# Designing a minibinder against a bacterial transposase

The target is a bacterial transposase, or possibly one domain of it. Its binding site combines an exposed strand edge, hydrophobic side chains and several arginines and lysines, bordered by loops.

Target sequence: MFRFDEGLKVYLHRDPVDFRYGMNSLSILVEQSMRLNPMDASLYVFGNRRRDRIKILGWDGNGFWLLMKRLEADRFTWPDKKTEVVTMTTDLLHALLDGDDITTIQRHPKREYRRVS

Starting binder, 75 residues: GKEDVPDEDLTMEELYRYDAAEVLRLLARRLEEAGVPPAEREAYAREMEAIWERQKASGIYVLFAFPELLAALNQ

This is the structural model for those sequences.
């Protein structure tokens, strides 16, 4: 399972996107709609209308990567905030990827088995 | 276009193939600009596709557009 560095900033696009969007289209959306820099050391998270699929765009200083995941039996619980862009921690992102309800998960995430530097 | 299928009607495999084709074009362009010989470019692409295929079997699709990550995954 992918585990992201705690120091990365995570930005979630609240509204659904067309999942035919690939790396290029998503990077344009980050720049023009989210008003962020797609080449920052950050993760940009997108969901489809049904909330059963998620895409994560990342930049590692030399190129883009794209992760896509589907829940087989459930849906991702998506934030219902008023802003178009939602910031979150990598712990909350991992909870979202596991299908947990991140709208009830707050501060003070538990840390176990941290990365070796 | 005139035959737009809603993205939710596409399977994960169809979405993956669309995204993978874009990544492979980006990879080929970057390797060519770096002067990598064609046989090596093809080897990189084949190796990346093999890794992606294994990850599909585990229920996650990951695509990457640079060779450093491929080397890390070969460990």
């Amino acid at each position: 399972m992918f585990r992201f560095d705690e120091g990365l900033k995570v930005y979630l696009h609240r509204d659904p996107v067309d999942f035919r969007y690939g790396m290029n289209s998503l990077s344009i959306l980050v720049e023009q709609s989210m008003r962020l820099n797609p080449m920052d050391a950050s993760l940009y998270v997108f969901g489809n209308r049904r909330r059963d699929r998620i895409k994560i765009l990342g930049w590692d200083g030399n190129g883009f990567w794209l992760l896509m995941k589907r829940l087989e039996a459930d849906r991702f619980t998506w934030p219902d905030k008023k802003t178009e862009v939602v910031t979150m921690t990598t712990d909350l992102l991992h909870a979202l990827l596991d299908g947990d309800d991140i709208t009830t998960i707050q501060r003070h995430p538990k840390r176990e088995y941290r990365r070796v530097s | 276009g005139k035959e737009d299928v809603p993205d939710e009607d596409l399977t994960m495999e169809e979405l993956y193939r669309y995204d993978a084709a874009e990544v492979l074009r980006l990879l080929a362009r970057r390797l060519e600009e770096a002067g990598v010989p064609p046989a090596e470019r093809e080897a990189y692409a084949r190796e990346m596709e093999a890794i992606w295929e294994r990850q599909k079997a585990s229920g996650i699709y990951v695509l990457f557009a640079f060779p450093e990550l491929l080397a890390a995954l070969n460990q």

All structures and outcomes here are computed predictions, and none has been measured. Each round mutates the current lead, the best binder so far, beginning with the starting design.

1. Is the F64M variant a poorer binder than the current lead? No, it is predicted to be equivalent. Binder F64, in a loop, rests against target W65, while methionine only grazes target F64 and W65. Close aromatic packing seems dispensable here, but the lead stays unchanged.

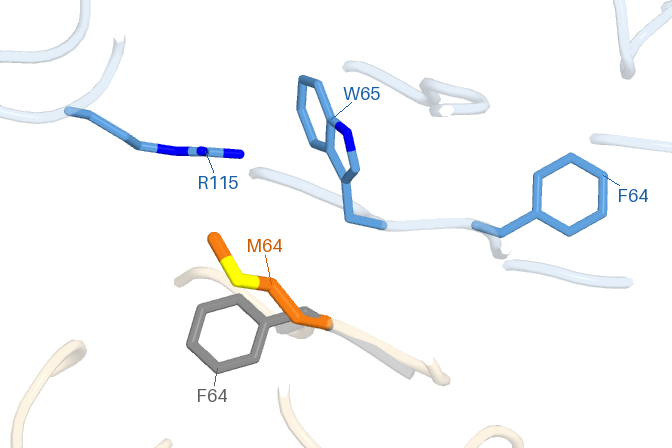
F64M beside target F64, W65 and R115, with the old side chain gray, the new one orange and target residues blue. In every panel, a dashed line is a polar contact in that particular model; the text follows the consensus of the predictions, so the two can differ.

2. If you tried D7T with R30L, what would you anticipate? A large predicted decline. Binder loop residue D7 lies against target D18, F19 and R20 and hydrogen-bonds to the F19 backbone, while binder R30, in helix 1, has no steady contact. The variant cannot be placed reliably. Removing the like-charge pairing with target D18 apparently fails to offset the losses, though neither mutation can be blamed alone.

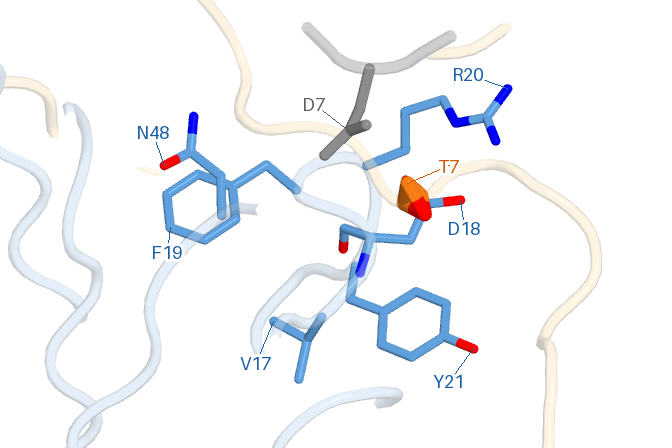
D7T overlaid on the earlier pose, near target D18, F19 and R20.

3. Is D19I with V62M worth a try? Probably not; binding is predicted to fall sharply. Binder D19, in helix 1, forms a salt bridge with target K55 and touches L66, while binder strand residue V62 meets target F2 and L67. No dependable binding mode remains. Losing the charge pair or crowding the strand could be responsible.

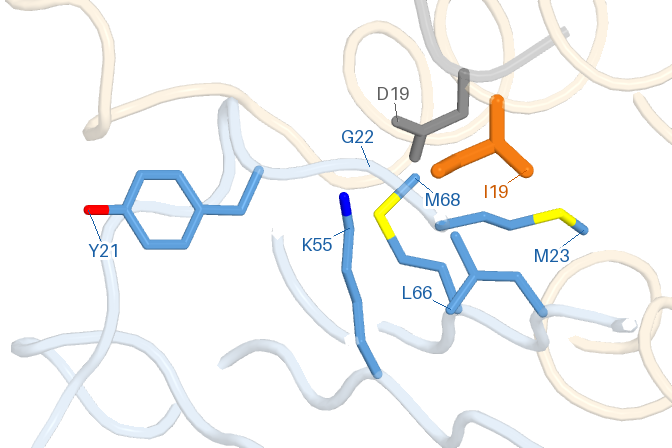
D19I overlaid on the earlier pose, near target K55, L66 and M68.

4. Is V5W worth synthesizing for tighter binding? Probably not; modelled binding looks unchanged. Binder loop residue V5 hydrogen-bonds through its backbone to target R20, whereas tryptophan merely brushes target D18. This suggests a peripheral position that contributes little.

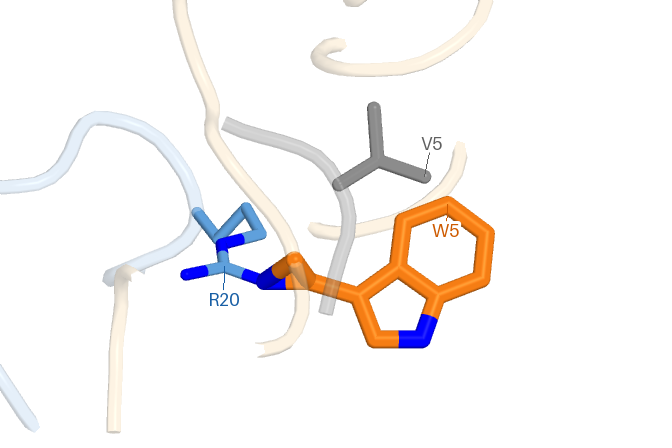
V5W beside target R20.

5. Should you prioritize L15Y? No, predicted binding falls. Binder L15, in helix 1, nestles among target F19, R20, R53 and M68. With tyrosine the binder's placement becomes uncertain, perhaps because the long, rigid ring does not fit that space.

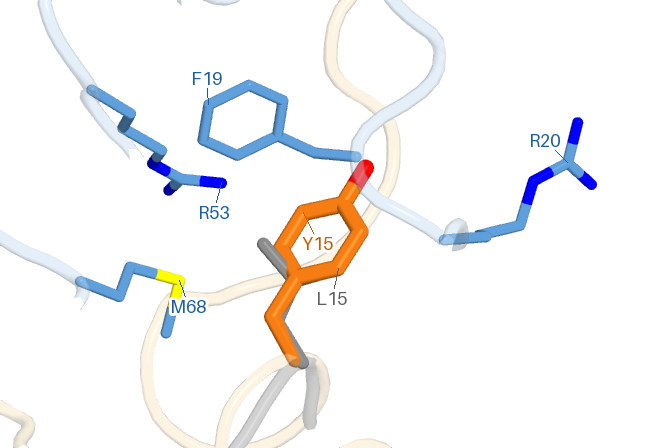
L15Y among target F19, R20, R53 and M68.

6. Is the Y16V variant a weaker or stronger partner? Weaker, by prediction. Binder Y16, in helix 1, hardly reaches target M68, and the variant has no reliable placement. The contacts do not explain the decline, although valine's low preference for helices might contribute.

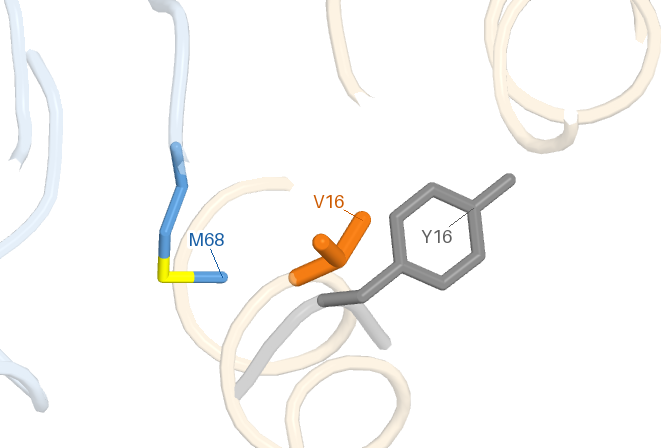
Y16V beside target M68.

7. Is the M12Q variant a poorer binder than the current lead? Yes, it is expected to be poorer. Binder M12, in helix 1, lies against target R53, M68, K69 and R70. Glutamine leaves the docking uncertain. It has similar length, but its polar amide probably suits the target's methionine and the hydrocarbon stems of its basic residues less well.

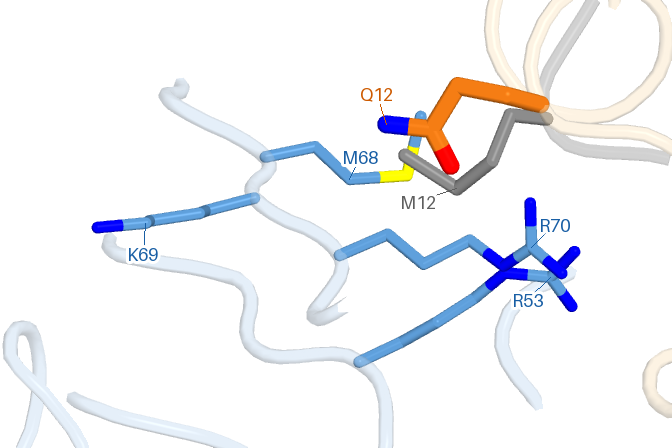
M12Q near target R53, M68, K69 and R70.

8. What would you anticipate from E22Y? A decline in computed binding. Binder E22, in helix 1, sits against target G22 and hydrogen-bonds to the backbone of M23 and N24. The variant finds no convincing arrangement. A carboxylate can accept bonds from neighboring backbone NH groups together, which tyrosine is unlikely to reproduce.

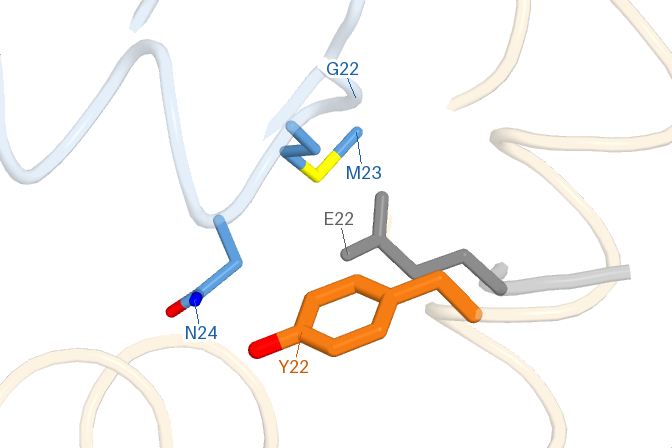
E22Y beside target G22, M23 and N24.

9. How about D19W, is it worth it? Probably not; binding is predicted to fall. Tryptophan cannot keep binder D19's salt bridge to target K55, and the complex becomes poorly defined. Both hydrophobic replacements tried here accompany declines, suggesting that the charge matters more than added bulk beside target L66.

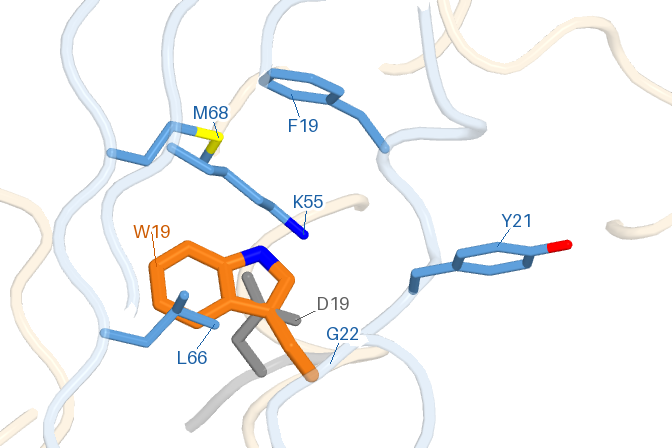
D19W near target F19, K55, L66 and M68.

10. Is L15T worth synthesizing for tighter binding? Likely yes; predicted binding improves. Threonine gives up some of leucine's packing but keeps target M68 and hydrogen-bonds to target R53. The binder shifts, and its G59 gains a backbone hydrogen bond with target R70. Binder V5 and D7 lose their hydrogen bonds, while D7 escapes the like charge of target D18. The benefit may come from this whole rearrangement. L15T is carried forward.

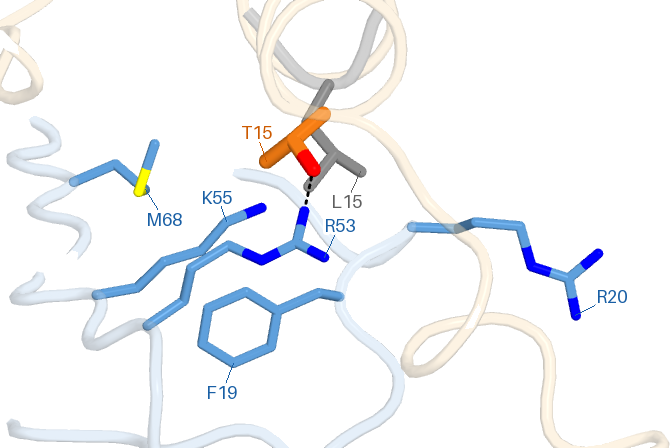
L15T among target F19, R20, R53, K55 and M68.

11. Should F64S be a priority? No, predicted binding drops steeply. Binder F64 leans on target W65, and with serine no trustworthy placement emerges. Since methionine is tolerated in round 1, this loop may need some nonpolar bulk in its present surroundings.

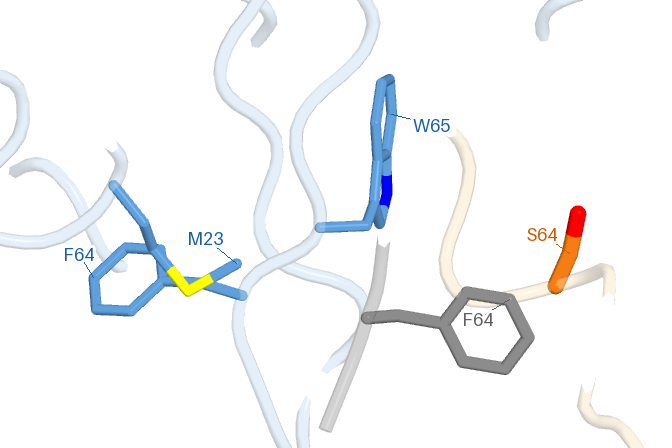
F64S overlaid on the earlier pose, near target M23, F64 and W65.

12. Does F64S with F66N make a weaker or stronger partner? Stronger, the prediction says. Binder loop residue F66 only skims target D60 and N62, whereas N66 sits against D60 and hydrogen-bonds to it. Binder S64 keeps contact with target W65 and bonds to the backbone of target F64. Compared with round 11, F66N makes the difference, perhaps by anchoring the loop where serine can be useful. Both mutations join the current lead.

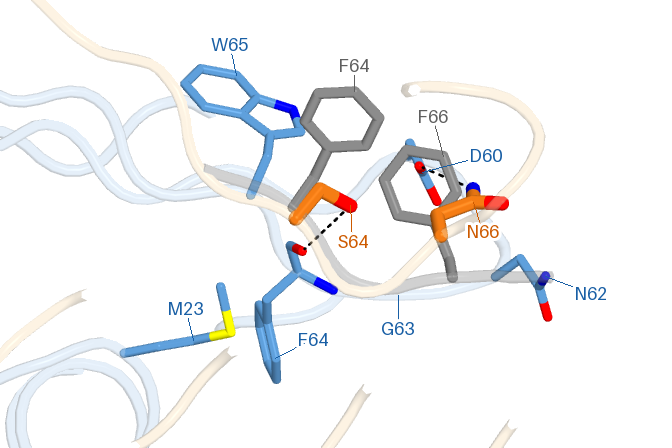
F64S and F66N near target D60, N62, F64 and W65.

13. Is the variant with T15L and I60P a poorer binder than the current lead? Yes, far poorer in prediction. Binder T15 now only grazes target F19, R53, K55 and M68, while binder strand residue I60 rests on target F2, L67 and K69. The variant's position is unresolved. Proline could distort the strand, but this round alone cannot separate the mutations.

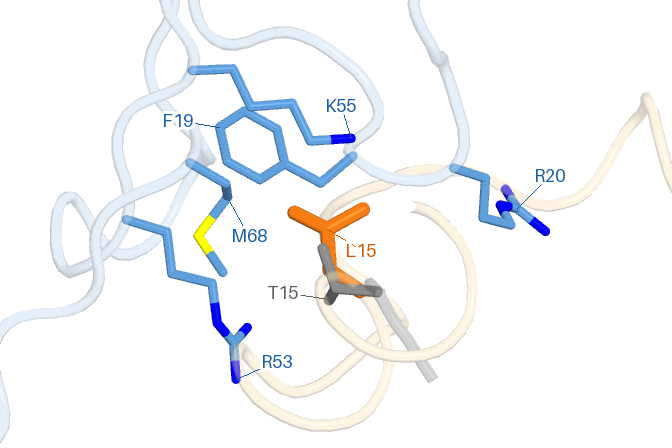
T15L overlaid on the earlier pose, near target F19, R53 and M68.

14. If you tried E8W with G59Q, what would you expect? A large decline in modelled binding. Both binder positions lie in loops: E8 forms a salt bridge with target R49, and G59 pairs with the backbone of target R70. No reliable complex results. The lost charge, the lost flexibility of glycine or both may be the cause.

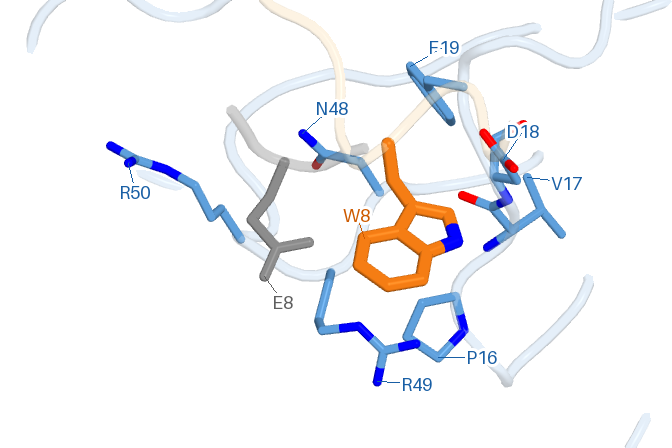
E8W overlaid on the earlier pose, near target N48, R49 and R50.

15. Is T15L worth trying by itself? Not for binding; no change is expected. Leucine replaces threonine's light contacts with packing against target F19 and R53. Binder E8 gains hydrogen bonds to target R49 and R50, while binder L10 loses target F19, so the effects may cancel. This points to I60P as the likely problem in round 13. The lead keeps T15.

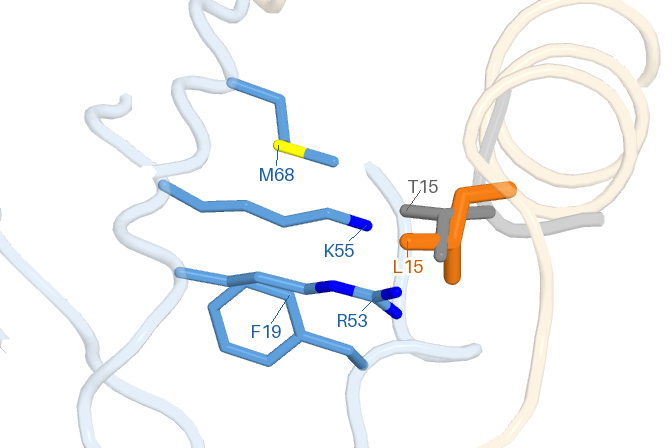
T15L among target F19, R53, K55 and M68.

16. Is I60N worth synthesizing for tighter binding? No, it is predicted to bind far worse. Binder I60 covers target F2, L67 and K69, and with asparagine the binder has no well-defined seat. A small polar amide is probably a poor match for this largely nonpolar patch.

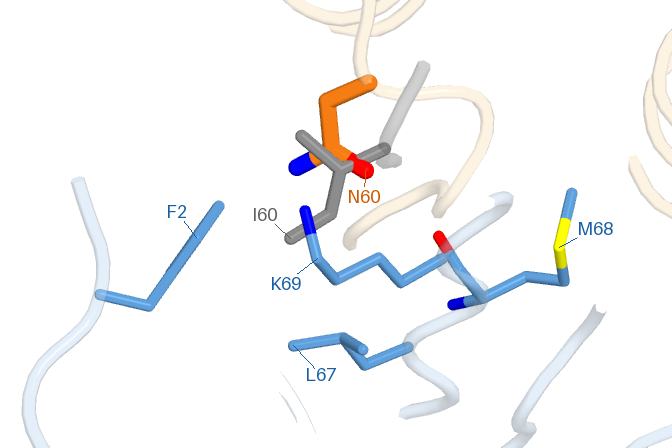
I60N overlaid on the earlier pose, near target F2, L67 and K69.

17. Should you prioritize M12E? No, computed binding falls a long way. Binder M12 contacts target M68 and R70. Glutamate stays against R70 and forms a salt bridge with it, but loses M68, and binder L10 loses target F19. As with glutamine, hydrophobic packing seems to be what is missed, and a new charge pair does not compensate.

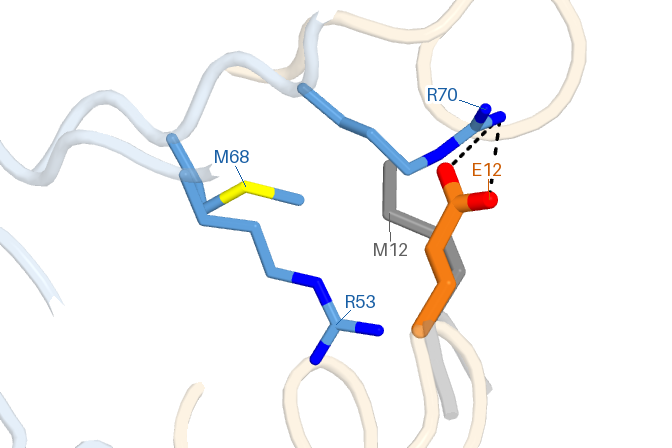
M12E near target R53, M68 and R70.

18. Does M12F with T15L make a weaker or stronger partner? Neither, by prediction. Binder F12 keeps methionine's contacts with target M68 and R70. Binder L15 presses more closely than threonine on target F19, R53 and M68, while binder L10 loses target F19. Since T15L alone is neutral, phenylalanine appears an adequate hydrophobic substitute. Neither mutation is kept.

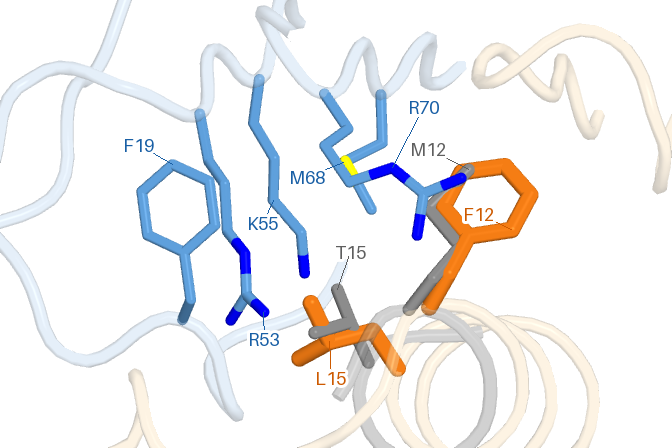
M12F and T15L near target F19, R53, M68 and R70.

19. Is the L69T variant a poorer binder than the current lead? No, it is predicted to be better. Binder L69, in helix 3, scarcely reaches target W65, whereas threonine hydrogen-bonds to target D60. Giving that carboxylate a second partner alongside binder N66 plausibly explains the gain. L69T is kept.

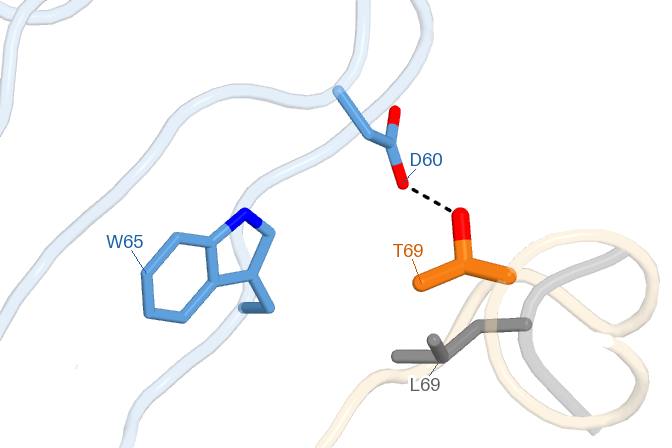
L69T beside target D60 and W65.

The best design overall carries L15T, F64S, F66N and L69T. It is predicted to bind far better than the start, with a confidently modelled interface.

Final binder: GKEDVPDEDLTMEETYRYDAAEVLRLLARRLEEAGVPPAEREAYAREMEAIWERQKASGIYVLSANPETLAALNQ

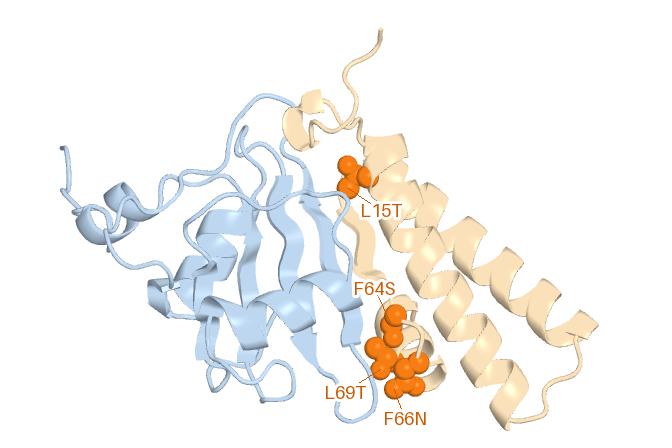
The final complex, with the target pale blue, the binder pale orange and side chains that differ from the start as orange spheres.

What does this target want from a binder? The predictions favor a strand paired with its exposed edge, where binder G59, Y61 and L63 make backbone hydrogen bonds to target R70, M68 and L66. Nonpolar binder I60 and V62 cover target F2 and L67. Along helix 1, they favor methionine or phenylalanine at binder position 12, aspartate at 19 for target K55, and glutamate at 22 for the backbone of target M23 and N24. Binder position 15 accepts threonine or, in the later lead, leucine. Near target D60, small hydrogen-bond donors are favored at binder positions 66 and 69.

The predictions argue against polar residues at binder position 12, asparagine or proline at 60, large aromatic rings at 15, 19 or 22, and valine at 16. Serine at binder position 64 is favored only together with asparagine at 66, so those two are best chosen as a pair.